A phenylalanine in a surface loop marks one end of the binding site on the DUF1120 domain-containing protein of Escherichia coli. From there, the site runs across strands bearing valines and charged side chains to a helix. The binder is a helical miniprotein of 94 residues. All structures and binding changes described here come from computation, with no laboratory measurement.

Target: MKKLTLIATLMASAMSFSSHAATTSASVNITGSIVPSACAISASANGGTIDFGKILSSELGEQGVTRKAKNDTLTITCDKDTTAVVKVSGSNGVDGNTYNSDKDFVKIAVQFTDVNVTGGNATNKFLVSNAASVDLDNLTAAGFTTAAGNKPLFPFNGNYLAVADTNNSVGTFKTLTANYSVSAVVQNASAKRALTQGEQTFGGAVTFELNYL

Starting binder: SDEDLTQEQLVKKMVSILREGQDVLMPGDEILQMNLAYIEENADKIRSAIFQIYVIIFRIEDVAEGGLSEEAQEIIEELKRLLDILDDKIMAAQ

The binder's third helix makes most of the initial contacts, reaching from Phe156 to Val65 and Arg67 of the target. Its fourth helix meets target Gln63, Gln187 and Arg193. Each step edits the working design, the best so far.

## Step 1: E41K

Binder Glu41, in the second helix, has no stable contact with the target. Benchmarked against the working design, the E41K variant ranks about equally for predicted binding. Lysine makes no contact either, so the charge reversal probably lies too far away to matter. Glu41 stays.

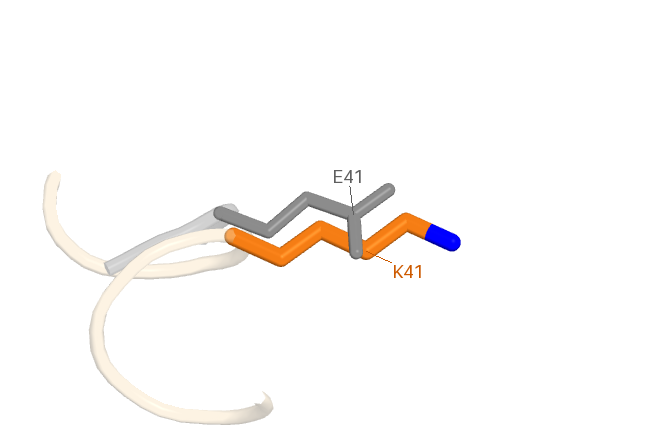
E41K, with no target residue near enough to draw; close-ups show old side chains in gray, new ones in orange and target residues in blue. Here and below, any dashes link polar atoms that lie close in one sampled model; only those that persist from model to model count as bonds in the text.

## Step 2: D62R

Binder Asp62, in the third helix, forms a salt bridge with target Arg67. With D62R, the predicted affinity falls. The variant cannot be placed reliably on the target, plausibly because two positive charges now face each other. Asp62 is retained.

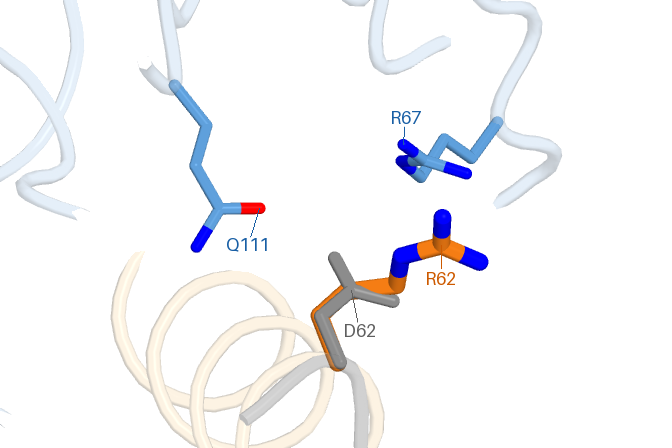
D62R with target Arg67 and Gln111.

## Step 3: E61K

The neighbouring binder residue, Glu61, has no lasting target contact. Relative to the working design, E61K is predicted to bind better and is carried forward. Lysine gains no partner. Elsewhere, binder Arg47 no longer lies near the like charge of target Arg193, and binder Gln52 loses a hydrogen bond to target Thr98. Reduced repulsion may help, but the contacts offer no clear explanation.

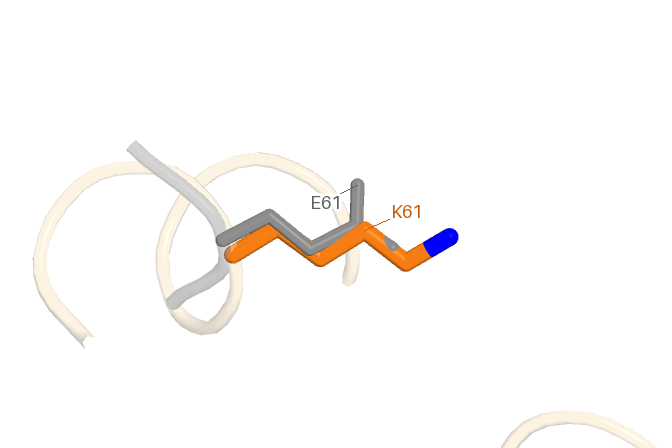
E61K, with no target residue close enough to show.

## Step 4: V55S

Binder Val55, midway along the third helix, rests against target Thr98. Owing to V55S, the modelled complex weakens greatly, and the edit is dropped. No dependable binding arrangement emerges. Small, polar serine probably cannot replace valine's nonpolar packing.

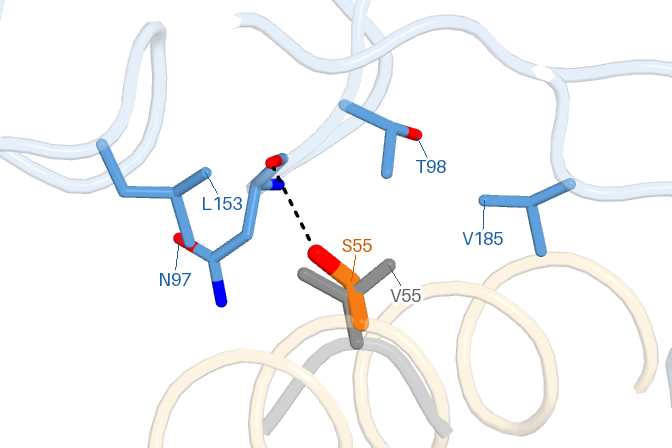
V55S with target Asn97, Thr98, Leu153 and Val185.

## Step 5: V55L

The same valine, beside target Thr98, becomes leucine. The predicted effect is a looser hold, so Val55 stays. Leucine reaches target Asn97 and Leu153 as well as Thr98, yet the extra contacts bring no benefit. Together with serine, this suggests a space suited to valine's particular size and shape.

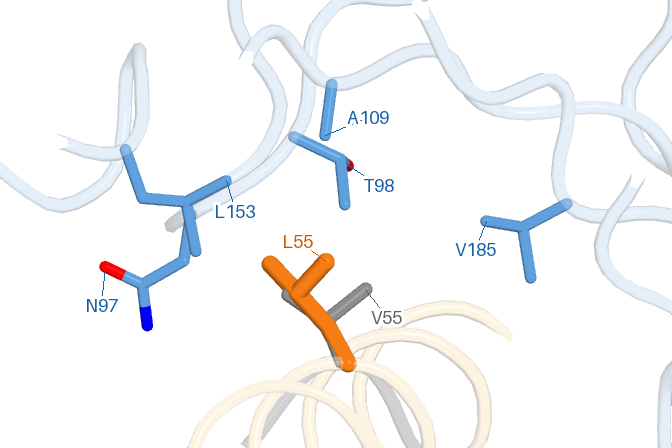
V55L with target Asn97, Thr98, Ala109, Leu153 and Val185.

## Step 6: S1L

Ser1, at the binder's amino terminus, has no consistent target contact. Against the working design, S1L ranks lower for predicted binding and is discarded. Leucine also finds no partner, although the binder shifts on the target. The contacts leave the loss unexplained.

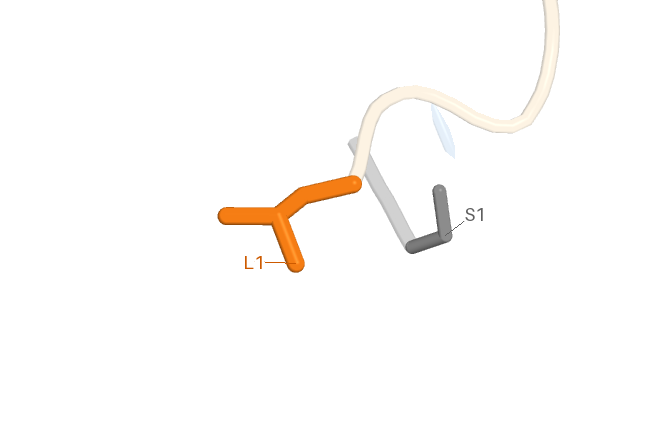
S1L, with the old binder overlaid on the new pose and no target residue in range.

## Step 7: D2K+K13Y+Q52L

Binder Asp2, in the terminal loop, lies against target Thr145. Binder Lys13, in the first helix, grazes target Phe156, and binder Gln52, in the third, meets target Gly96. With these edits, predicted affinity falls sharply, and none is kept. The binder's placement becomes uncertain. Leucine may suit the polar loop around Gly96 poorly, but no edit can be singled out.

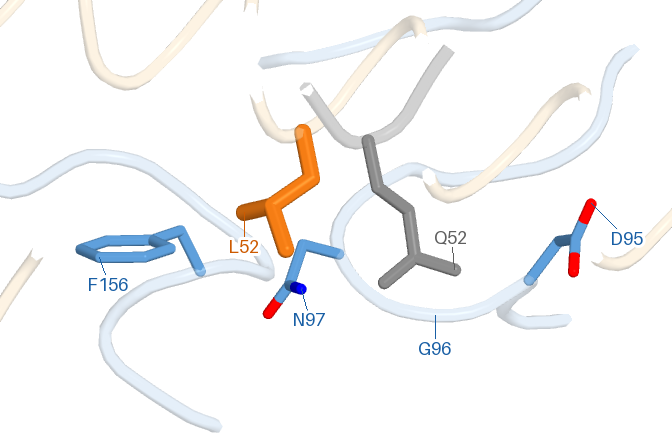
Q52L with target Asp95, Gly96, Asn97 and Phe156.

## Step 8: D4P+Q52P+V55E

Binder Asp4, also in the terminal loop, touches target Ala148 and hydrogen-bonds to its backbone. Binder Gln52 and Val55 contact target Gly96 and Thr98, respectively. Relative to the working design, this variant is expected to bind far worse and is set aside. It has no reliable pose. Proline may distort the third helix, and glutamate puts charge at a packing position, but their effects cannot be separated.

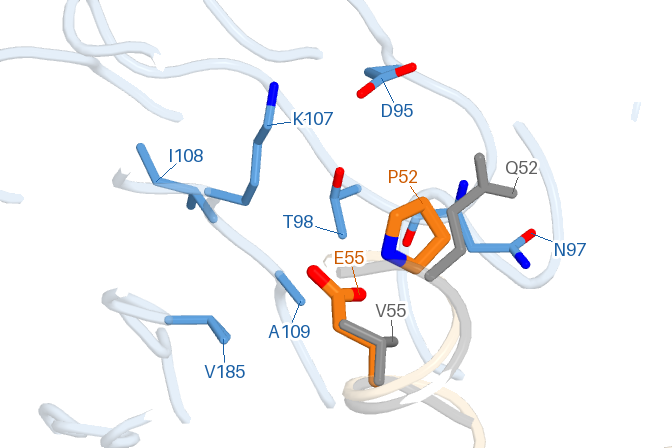
V55E and Q52P overlaid on the earlier pose, with target residues including Asp95, Asn97, Thr98 and Lys107.

## Step 9: A92L

Binder Ala92, near the end of the fourth helix, just brushes target Arg193. After A92L, the modelled complex is about as strong as before. The binder shifts, but leucine still only skims Arg193, suggesting that added bulk finds little to fill. Ala92 remains.

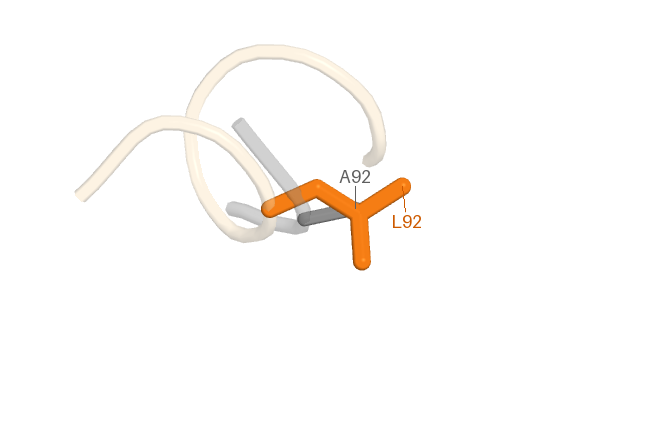
A92L, with no target residue near enough to draw.

## Step 10: M91I

Binder Met91, in the fourth helix, lies across target Ala189, Ser190 and Arg193, and its backbone hydrogen-bonds to Arg193. The computed effect of M91I is a looser hold, and Met91 stays. Isoleucine keeps only the Ala189 contact. The binder moves, and its Asp87 gains a hydrogen bond to the backbone of target Gly64. Methionine's long, flexible chain probably follows the target helix better than a short, branched one.

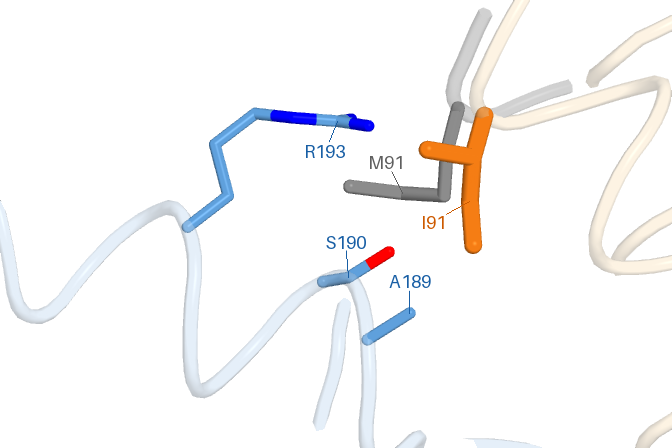
M91I with target Ala189, Ser190 and Arg193.

## Step 11: I50F

Binder Ile50, in the third helix, makes no sustained target contact. Benchmarked against the working design, I50F ranks higher for predicted binding and is adopted. The ring reaches target Gly64, Val65 and Gln187, probably covering surface that isoleucine leaves open. Binder Arg47 moves from target Gln187 to Asp104, and binder Asp87 gains a hydrogen bond to the target's Gly64 backbone.

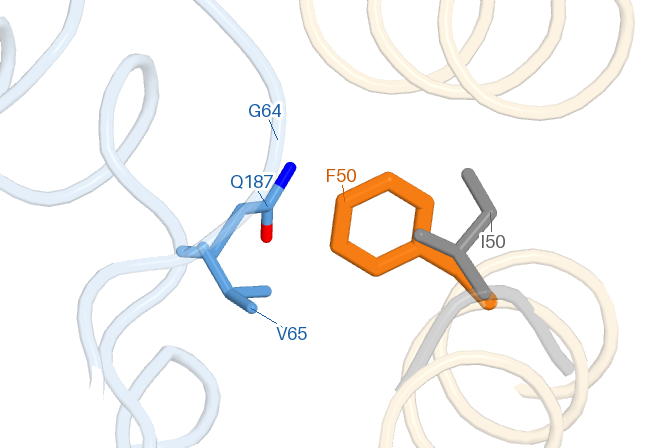
I50F with target Gly64, Val65 and Gln187.

## Step 12: N35Q+I46G+K80E

Binder Asn35, Ile46 and Lys80 sit in the second, third and fourth helices, all without stable target contacts. With these edits, predicted affinity rises greatly, and all three are carried forward.

Binder Gln35 lies against target Asn97 and Phe156 and hydrogen-bonds to the Phe156 backbone, while Gly46 and Glu80 make no contact. Binder Ile31 now meets target Phe156, binder Tyr38 meets target Gly96, and binder Gln52 gains a hydrogen bond to the target's Asn97 backbone. Engagement of the second helix is a likely reason for the gain, though no single edit can be credited.

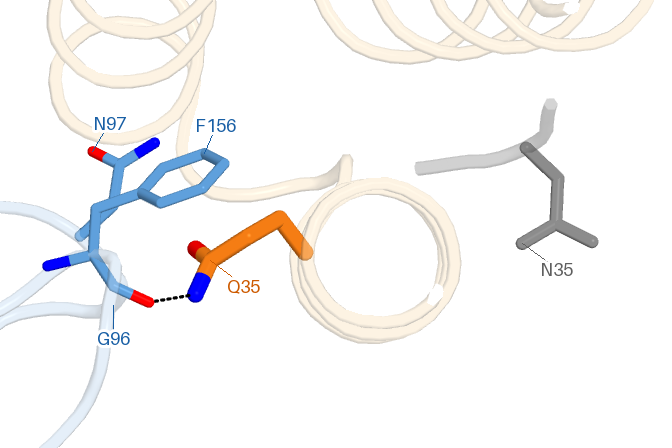
N35Q with target Gly96, Asn97 and Phe156, the old binder overlaid on the new pose.

## Step 13: I31V+Q52R+Q94L

Binder Ile31 touches target Phe156, binder Gln52 lies along target Gly96 and Asn97, and the binder's terminal Gln94 hydrogen-bonds to target Arg193. Relative to the working design, the variant is predicted to bind about the same and is not adopted. Valine keeps the Phe156 contact, and arginine forms a salt bridge with target Asp95. Leucine only grazes target Ser190 and Arg193, and binder Gln35 loses contact with target Asn97. Gains and losses may cancel.

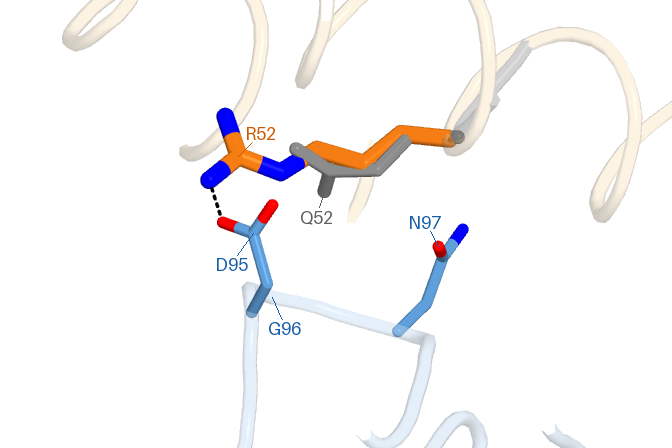
Q52R with target Asp95, Gly96 and Asn97.

## Step 14: D87S

Binder Asp87, in the fourth helix, hydrogen-bonds to target Gln187 and the Gly64 backbone. After D87S, the complex keeps roughly its predicted strength. Serine preserves only the Gln187 bond, and binder Asp84 loses its backbone hydrogen bond to target Gln63. The lost bonds and charge apparently contribute little. Asp87 stays.

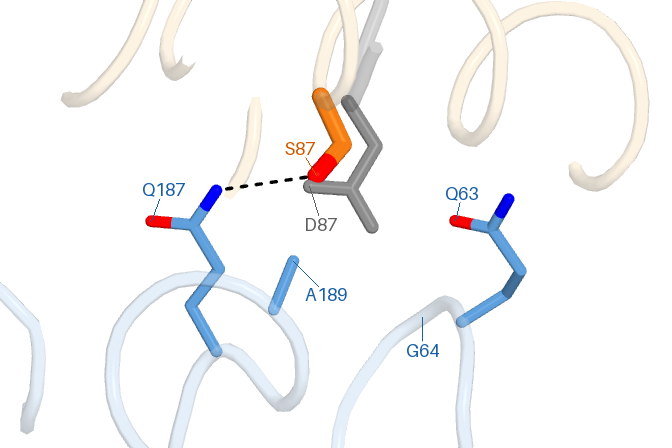
D87S with target Gln63, Gly64, Gln187 and Ala189.

## Step 15: F58W

Binder Phe58, in the third helix, covers target Val65, Arg67 and Val185. With tryptophan, the modelled hold is neither clearly tighter nor looser, so Phe58 remains. The larger ring meets target Arg67, Ala109 and Leu153. Binder Asp62 trades its salt bridge for a hydrogen bond to target Gln111, while binder Tyr54 leaves target Gly64, touches Val185 and hydrogen-bonds to Arg67. The two arrangements appear comparable.

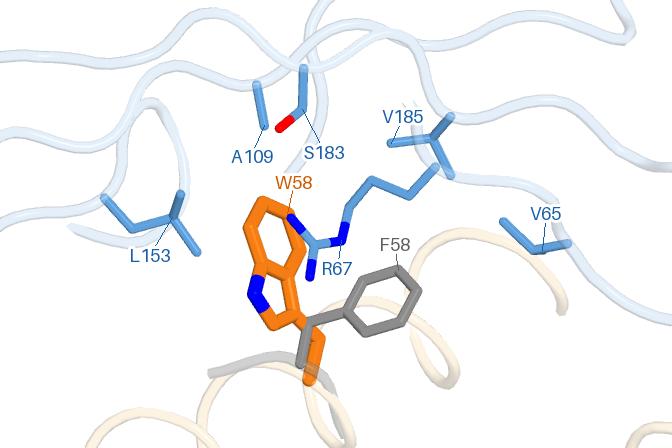
F58W with target residues including Val65, Arg67, Ala109, Leu153 and Val185.

## Step 16: Q52H

Binder Gln52 rests on target Gly96 and Asn97, with hydrogen bonds involving both its own backbone and that of Asn97. Against the working design, Q52H ranks about equally for predicted binding and is not retained. Histidine keeps the packing and adds hydrogen bonds to target Asp95, but loses the bond to the Asn97 backbone. This loop seems to accept several polar partners.

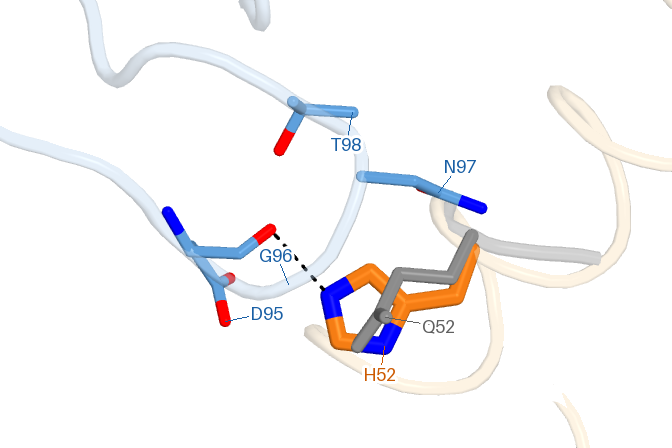
Q52H with target Asp95, Gly96, Asn97 and Thr98.

## Step 17: Q35L+F51Y+F58T

Binder Gln35 contacts target Asn97 and Phe156. Binder Phe51, in the third helix, nestles among target Val65, Phe105, Lys107, Val185 and Gln187, and binder Phe58 covers target Val65, Arg67 and Val185. With these edits, predicted affinity falls steeply, and all are discarded.

Leucine still packs but loses the hydrogen bond to the Phe156 backbone. Tyrosine leaves Val65 and hydrogen-bonds to the backbones of target Phe105, Val106 and Gln187, while threonine hardly reaches Arg67. Lost aromatic coverage and the cost of burying a hydroxyl could both contribute, but the three edits remain entangled.

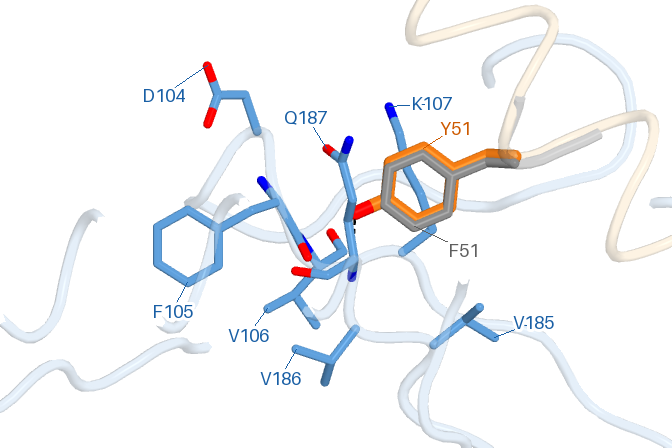
F51Y with target residues including Phe105, Val106, Lys107, Val185 and Gln187.

## What the target asks of a binder

The best design overall comes from step 12 and carries N35Q+I46G+I50F+E61K+K80E. It is predicted to bind far better than the start, with a confidently modelled interface.

Final binder: SDEDLTQEQLVKKMVSILREGQDVLMPGDEILQMQLAYIEENADKGRSAFFQIYVIIFRIKDVAEGGLSEEAQEIIEELERLLDILDDKIMAAQ

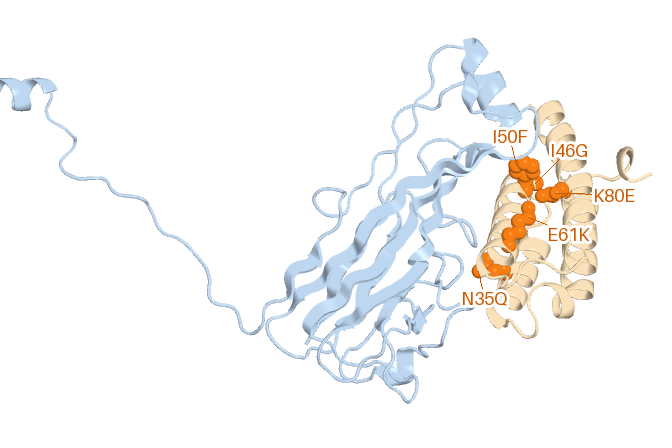
The final complex, with the target pale blue, the binder pale orange and the changed side chains as orange spheres.

The predictions favor a third helix that lays aromatic rings around target Val65, from binder positions 50, 51, 54 and 58. Position 55 prefers compact valine, and position 62 an acid facing target Arg67. Binder Arg59, never varied, links this helix to target Leu153, Phe156 and Asn157.

On one flank, the favored design brings Ile31, Gln35 and Tyr38 against the target's Gly96, Asn97 and Phe156 loops, although their separate contributions are unresolved. On the other, it lays flexible Met91 along the target helix. Binder position 52 tolerates histidine, 58 tryptophan and 87 serine, without predicted gain. Lys61 is favored despite making no contact.

The predictions argue against arginine at binder position 62, serine or leucine at 55, isoleucine at 91 and, for unclear reasons, leucine at 1. Proline in the third helix and a small residue at 58 also warrant caution, though both appear only alongside other edits.